Interviewer: The target is bacterial hypoxanthine phosphoribosyltransferase: MTQLIPMISQEEIKTKVRETGRKISQDYKDKNLVLAGILKGSFIFLSDLTREITIDHEIDLIGVSSYSGTSSTGKITFTKKPDLDLGGKDVLLVEDIVDTGSTLLAIKDYLKSLNPASIKICSLIDKHERRKTDIAVDYACFLLDKGFIVGYGLDYNERYRNLPAIFDLKL

The starting minibinder is: RELTPNERADKAFEDRRIPYLMAVFAFQDILANASRLGLSDEGKAIVQRLLDEADAGYFRIAELSRAVSEARR

Designer: Every structure and outcome here is a computed prediction, with nothing measured.

Interviewer: Does binding rise after the binder swaps L51P and S69F?

Designer: No, it is predicted to fall, so the starting design remains the parent. On the binder's second helix, Leu51 rests against target Lys75 and Ser69 grazes target Asp134. The variant has no reliable placement on the target. Proline may disrupt the helix, but its effect cannot be separated from that of the new phenylalanine.

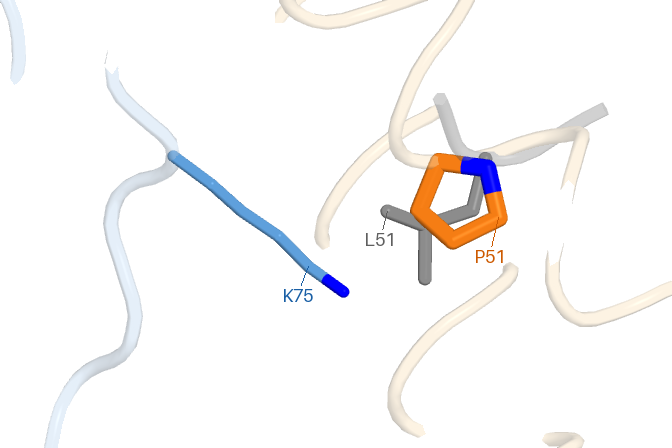
L51P near target Lys75, with the old side chain gray, the new one orange and target residues blue. These views use one predicted model apiece and draw its polar contacts as dashes; a bond that most other predictions lack is treated as absent in the text.

Interviewer: Does F59Y give the target a stronger partner?

Designer: Yes, a stronger predicted partner, and it becomes the parent. Phe59, on the second helix, lies against target Ser102. Tyrosine adds a hydroxyl and only brushes target Gly74, Ser102 and Ala106, while binder Ile18 gains contact with target Lys112. A more polar ring may suit this spot, though such light contacts explain little.

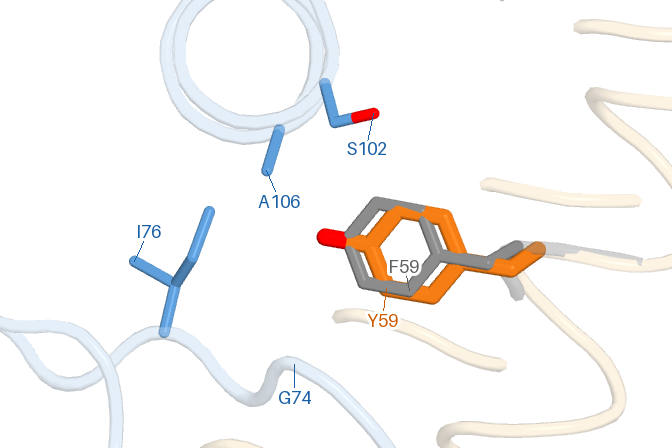
F59Y beside target Gly74, Ile76, Ser102 and Ala106.

Interviewer: Is Q28L predicted to strengthen or weaken binding?

Designer: To weaken it greatly, so Gln28 stays. From the binder's first helix, it hydrogen-bonds to target Thr77 and the backbone of Ile76. Leucine's side chain can form neither bond, and the variant cannot be placed with confidence. That suggests the amide anchors the binder to this target loop.

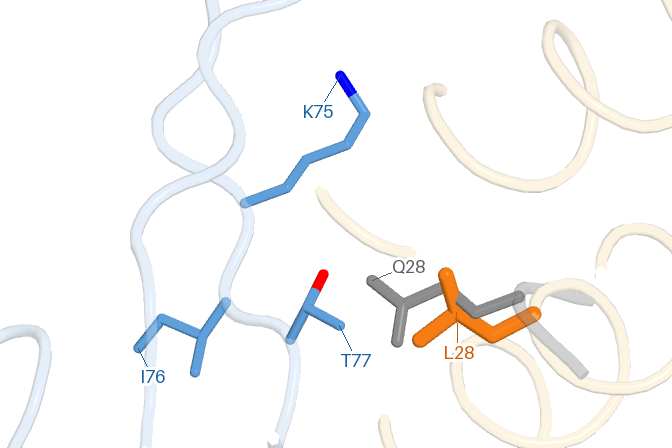
Q28L laid onto the parent's pose, with target Lys75, Ile76 and Thr77.

Interviewer: Would D52Q bind any differently from the parent?

Designer: Essentially no differently in the prediction, and the swap is not kept. Asp52, on the second helix, forms a salt bridge with target Lys75, which neutral glutamine hardly reaches. Binder Ile18 also loses contact with target Lys112. The salt bridge appears dispensable.

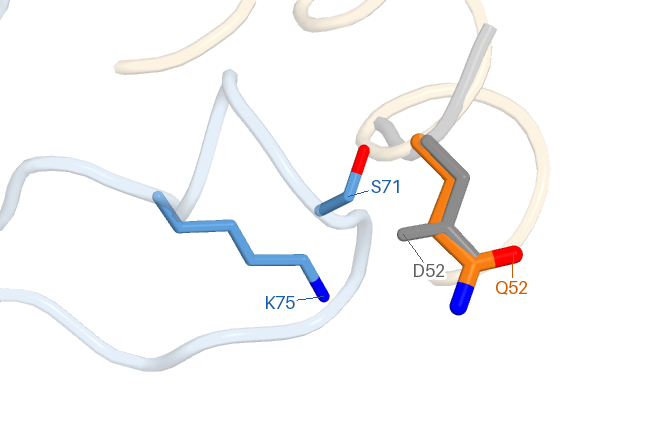
D52Q with target Ser71 and Lys75.

Interviewer: Is the variant with E14W and R17L expected to keep, gain or lose binding?

Designer: It is expected to lose a great deal, so the parent stands. On the first helix, Glu14 pairs with target Lys112, while Arg17 pairs with target Asp109 and leans on Leu105. With both replaced by hydrophobic residues, no dependable pose emerges. This charged patch probably needs polar partners, though either swap could be responsible.

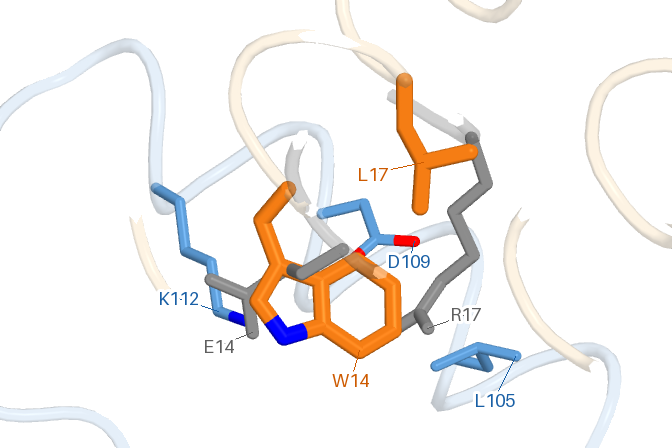
E14W and R17L facing target Leu105, Asp109 and Lys112.

Interviewer: Does binding rise after R66F?

Designer: Yes, predicted binding rises, and Phe66 is carried forward. Arg66, late in the second helix, hydrogen-bonds to the backbone of target Arg131 and Thr133. Phenylalanine gives up those bonds and lies along target Arg131, Lys132 and Thr133, while binder Ser65 gains a hydrogen bond to target Asp134. A flat, neutral ring may fit this loop without bringing another positive charge near its basic residues.

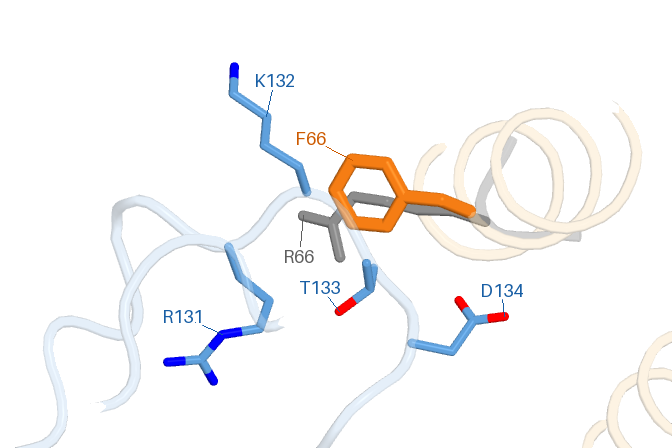
R66F beside target Arg131, Lys132, Thr133 and Asp134.

Interviewer: Do E14S and F25L together make a stronger partner?

Designer: Yes, a stronger one as modelled, and this is the new parent. Ser14 replaces the salt bridge to target Lys112 with a hydrogen bond, and binder Asp10 now pairs with that lysine. Further along the first helix, Leu25 keeps phenylalanine's contacts with target Phe78 and Tyr110 but loses Ile76. Smaller side chains may settle more easily here, but neither swap can take the credit alone.

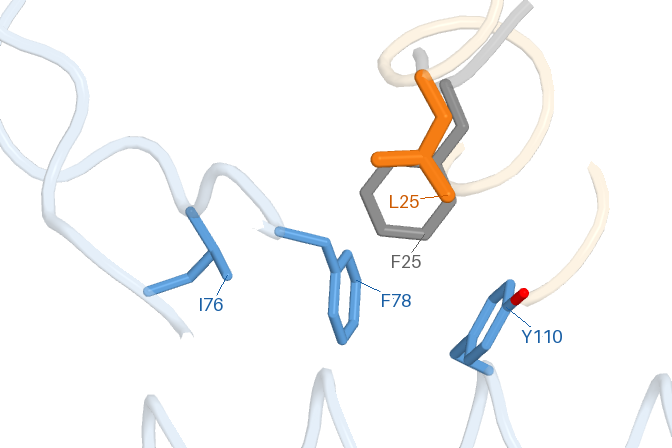
F25L with target Ile76, Phe78 and Tyr110.

Interviewer: Should F66E strengthen or weaken binding?

Designer: It is predicted to weaken it, so Phe66 stays. Like the ring, glutamate touches target Lys132 and Thr133, and it adds a hydrogen bond to the backbone of Asp134. However, it puts a negative charge near that aspartate, whose bond to binder Ser65 disappears. Repulsion and the loss of the ring plausibly outweigh the new bond.

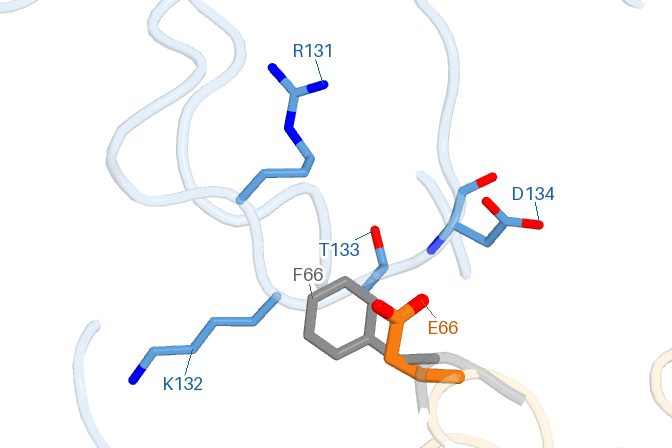
F66E beside the target loop from Arg131 to Asp134.

Interviewer: Would I18Y change how the binder holds the target?

Designer: Yes, the computed hold is weaker, and the swap is dropped. Ile18, on the first helix, sits against target Asp109 and Lys112. Tyrosine instead touches and hydrogen-bonds to target Ser113, which loses its contact with binder Met22. The compact isoleucine seems to fit this stretch of target helix better than a long ring does.

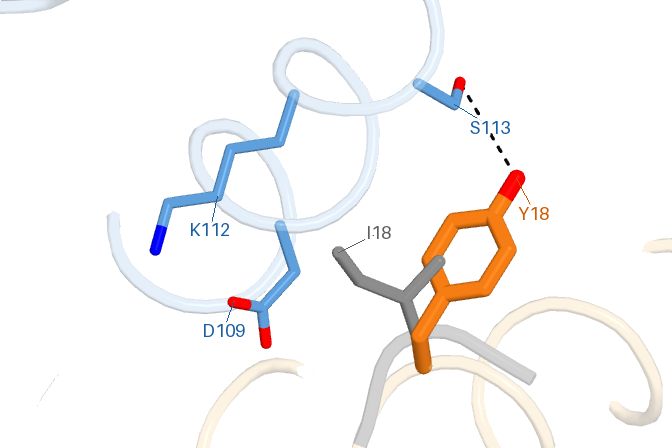
I18Y with target Asp109, Lys112 and Ser113.

Interviewer: Is F66R likely to keep, gain or lose binding?

Designer: The prediction is a loss, so the parent is unchanged. Arginine retains the contacts with target Lys132 and Thr133 and recovers a hydrogen bond to the backbone of Arg131. Even with further bonds appearing elsewhere, it trails phenylalanine, which supports the idea that this loop prefers a neutral ring.

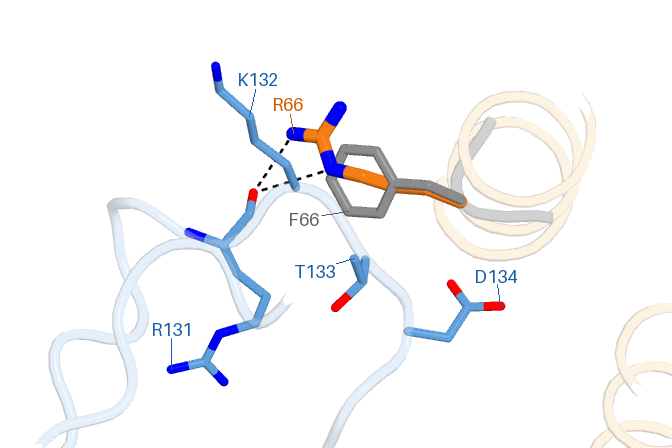
F66R with target Arg131, Lys132, Thr133 and Asp134.

Interviewer: Does binding go up with Y59D and L64E?

Designer: Yes, it goes up in the prediction, and both second-helix swaps join the parent. Tyr59 only skims target Gly74 and Ile76, whereas Asp59 settles against target Thr73. Position 64 has no lasting target contact before or after. Elsewhere, binder Ser14 gains a hydrogen bond to target Asp109, and binder Asp10 loses its pairing with target Lys112. A short polar residue may suit the loop around Thr73, but the gain belongs to the pair.

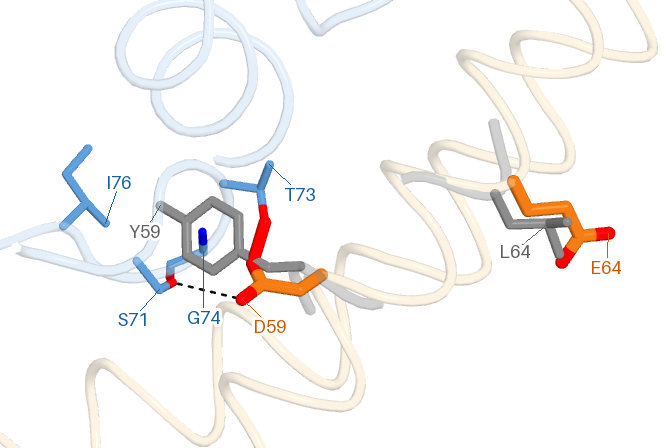
Y59D and L64E, with target Ser71, Thr73, Gly74 and Ile76.

Interviewer: Does F27Y offer the target a stronger partner?

Designer: No, an equivalent one by prediction, so Phe27 stays. Neither ring at this first-helix position makes sustained contact with the target, which probably leaves the hydroxyl little to do. Binder Gln28 gains some packing against target Thr77, without evident benefit.

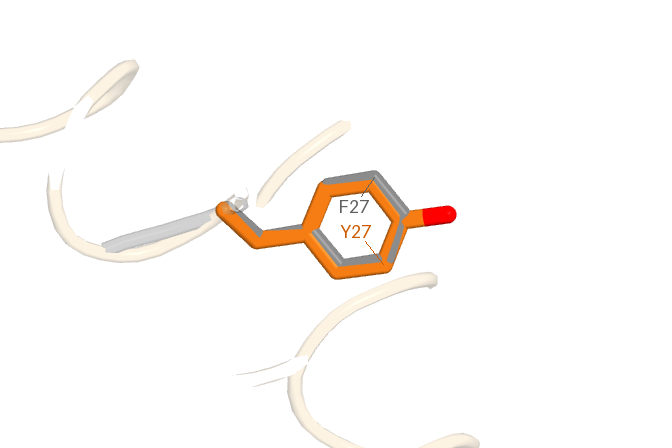
F27Y, with no target residue near enough to be drawn.

Interviewer: Are S14Y and R17M predicted to strengthen or weaken binding?

Designer: To weaken it sharply, and neither is kept. In the parent, Ser14 hydrogen-bonds to target Asp109 and Arg17 forms a salt bridge with it. The variant finds no convincing position on the target. Methionine removes the positive charge and tyrosine adds bulk, and either could upset this patch.

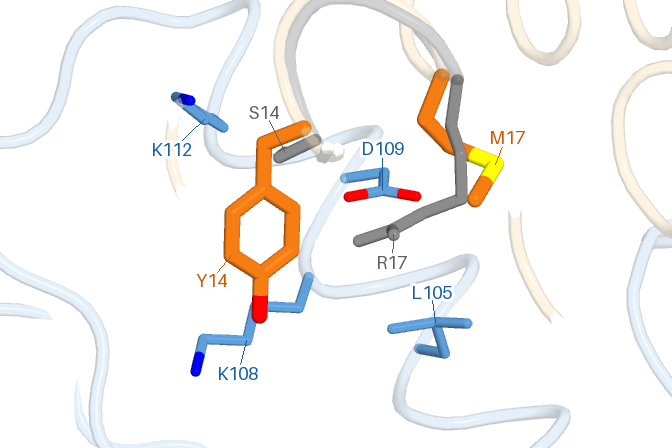
S14Y and R17M laid onto the parent's pose, with target Leu105, Lys108, Asp109 and Lys112.

Interviewer: Would S14E with F66L bind any differently?

Designer: Yes, more weakly as modelled, so the parent stands. Glu14 restores a salt bridge to target Lys112 but lacks serine's bond to target Asp109, and binder Arg17 loses its packing against that aspartate. Leu66 touches target Lys132, Thr133 and Asp134 but misses Arg131, which the ring reaches. Either change could account for the drop.

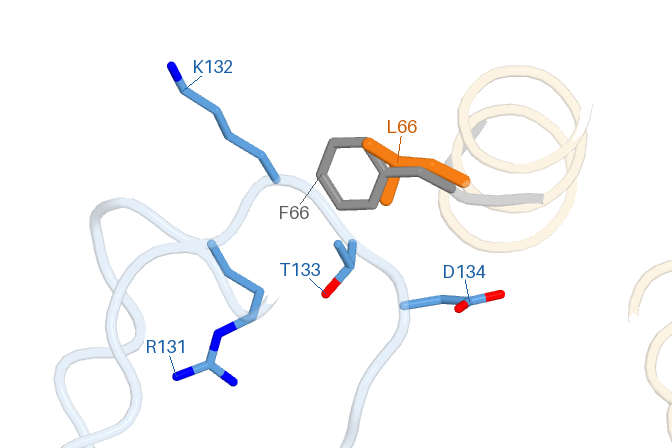
F66L beside target Arg131, Lys132, Thr133 and Asp134.

Interviewer: Should D15E with R60K keep, gain or lose binding?

Designer: It is expected to keep it, and the parent stays as it is. Asp15, on the first helix, has a salt bridge to target Lys112 that glutamate does not maintain. At position 60, on the second helix, neither residue steadily engages the target. Both swaps preserve charge, and the lost bridge seems to matter little.

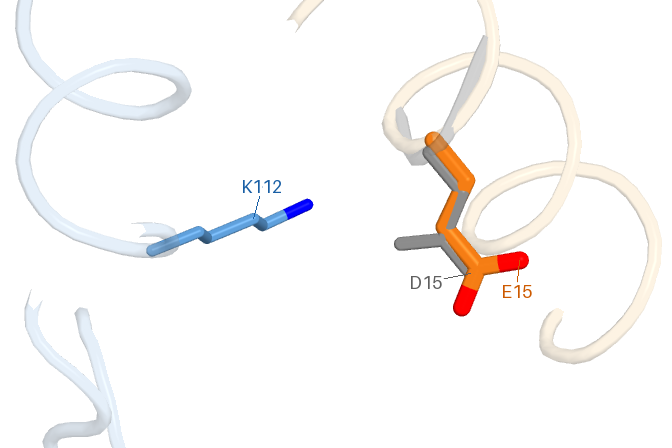
D15E near target Lys112.

Interviewer: Does binding rise after K11R and I18E?

Designer: No, computed binding falls, and both are dropped. Lys11, on the first helix, makes a backbone hydrogen bond with target Lys112, which Arg11 lacks. Glu18 trades isoleucine's packing against target Asp109 and Lys112 for a salt bridge to the lysine, and binder Asp59 gains one to target Lys75. As with I18Y, lost packing may be the cost, although K11R could contribute.

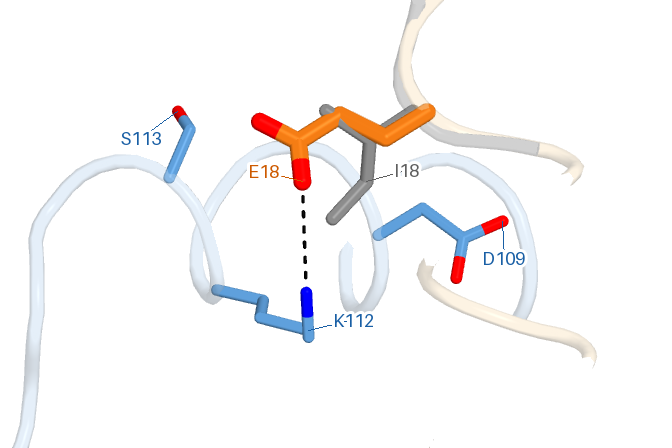
I18E with target Asp109, Lys112 and Ser113.

Interviewer: Does D15G make the binder a stronger partner?

Designer: No, the predicted partner is equivalent, so Asp15 remains. Glycine loses the salt bridge to target Lys112, but binder Asp10 picks one up, which may compensate. Binder Ser69 also slips away from target Asp134.

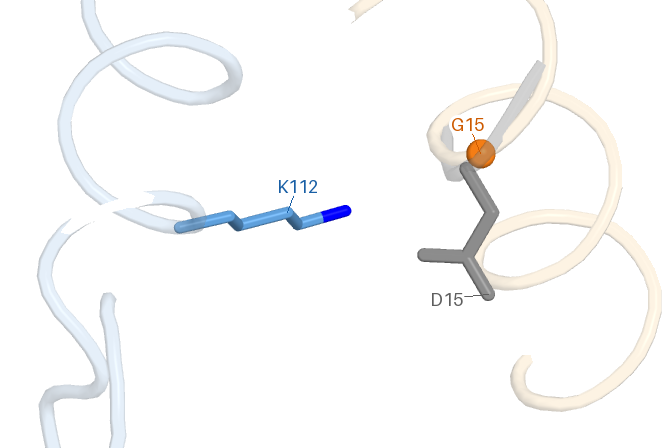
D15G near target Lys112.

Interviewer: Is S14N with R17K predicted to strengthen or weaken binding?

Designer: To weaken it severely, so neither is adopted. Asn14 hydrogen-bonds to target Lys112 instead of Asp109. Lys17 keeps the salt bridge to target Asp109 but loses arginine's contact with Leu105. Charge alone may be insufficient here, though the swaps come together and these modest contact changes do not fully explain so large a fall.

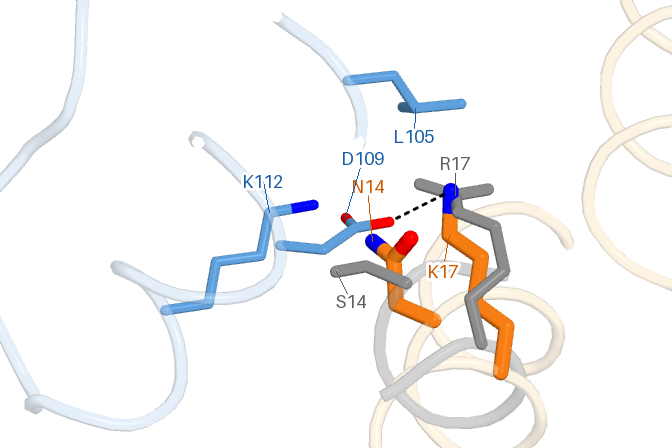
R17K and S14N facing target Leu105, Asp109 and Lys112.

Interviewer: Which design is best overall?

Designer: The parent formed by Y59D and L64E, which is predicted to bind far better than the start. In all, it carries E14S, F25L, F59D, L64E and R66F, and its interface is modelled with confidence.

Its sequence is: RELTPNERADKAFSDRRIPYLMAVLAFQDILANASRLGLSDEGKAIVQRLLDEADAGYDRIAEESFAVSEARR

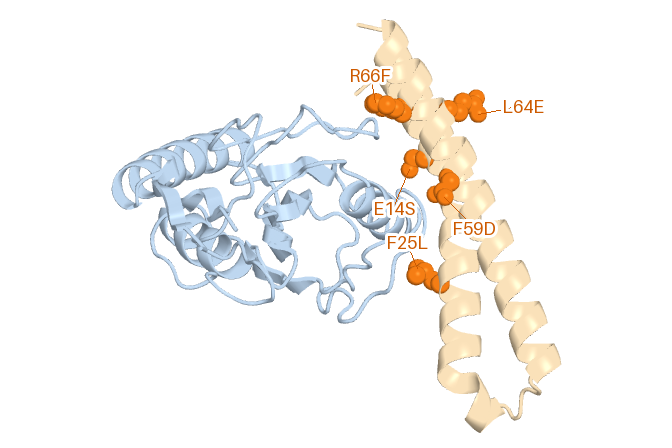
The whole final complex, with the target pale blue, the binder pale orange and side chains that differ from the start as orange spheres.

Interviewer: What does this target want from a binder?

Designer: Along the target helix, the predictions favor polar partners around Asp109, supplied by binder Arg17, a small Ser14 and Tyr58. Beside them, hydrophobic Ile18, Leu21, Met22 and Leu25 cover that helix and target Phe78. Positions 14, 17 and 25 change only in paired swaps, and the case for 21, 22 and 58 rests on contacts alone.

At the target loops, they favor binder Gln28 for hydrogen bonds to Ile76 and Thr77, and an aromatic Phe66 against Arg131 to Thr133. Binder Asp59 near target Thr73 is favored in company with Glu64.

They disfavor replacing binder residues 14 and 17 together, leucine at 28, a charged residue at 66 and tyrosine at 18, and possibly glutamate at 18 and proline at 51. The salt bridges from positions 15 and 52 appear optional, and a new polar bond is no assurance of better predicted binding when it replaces a well-fitting hydrophobic side chain.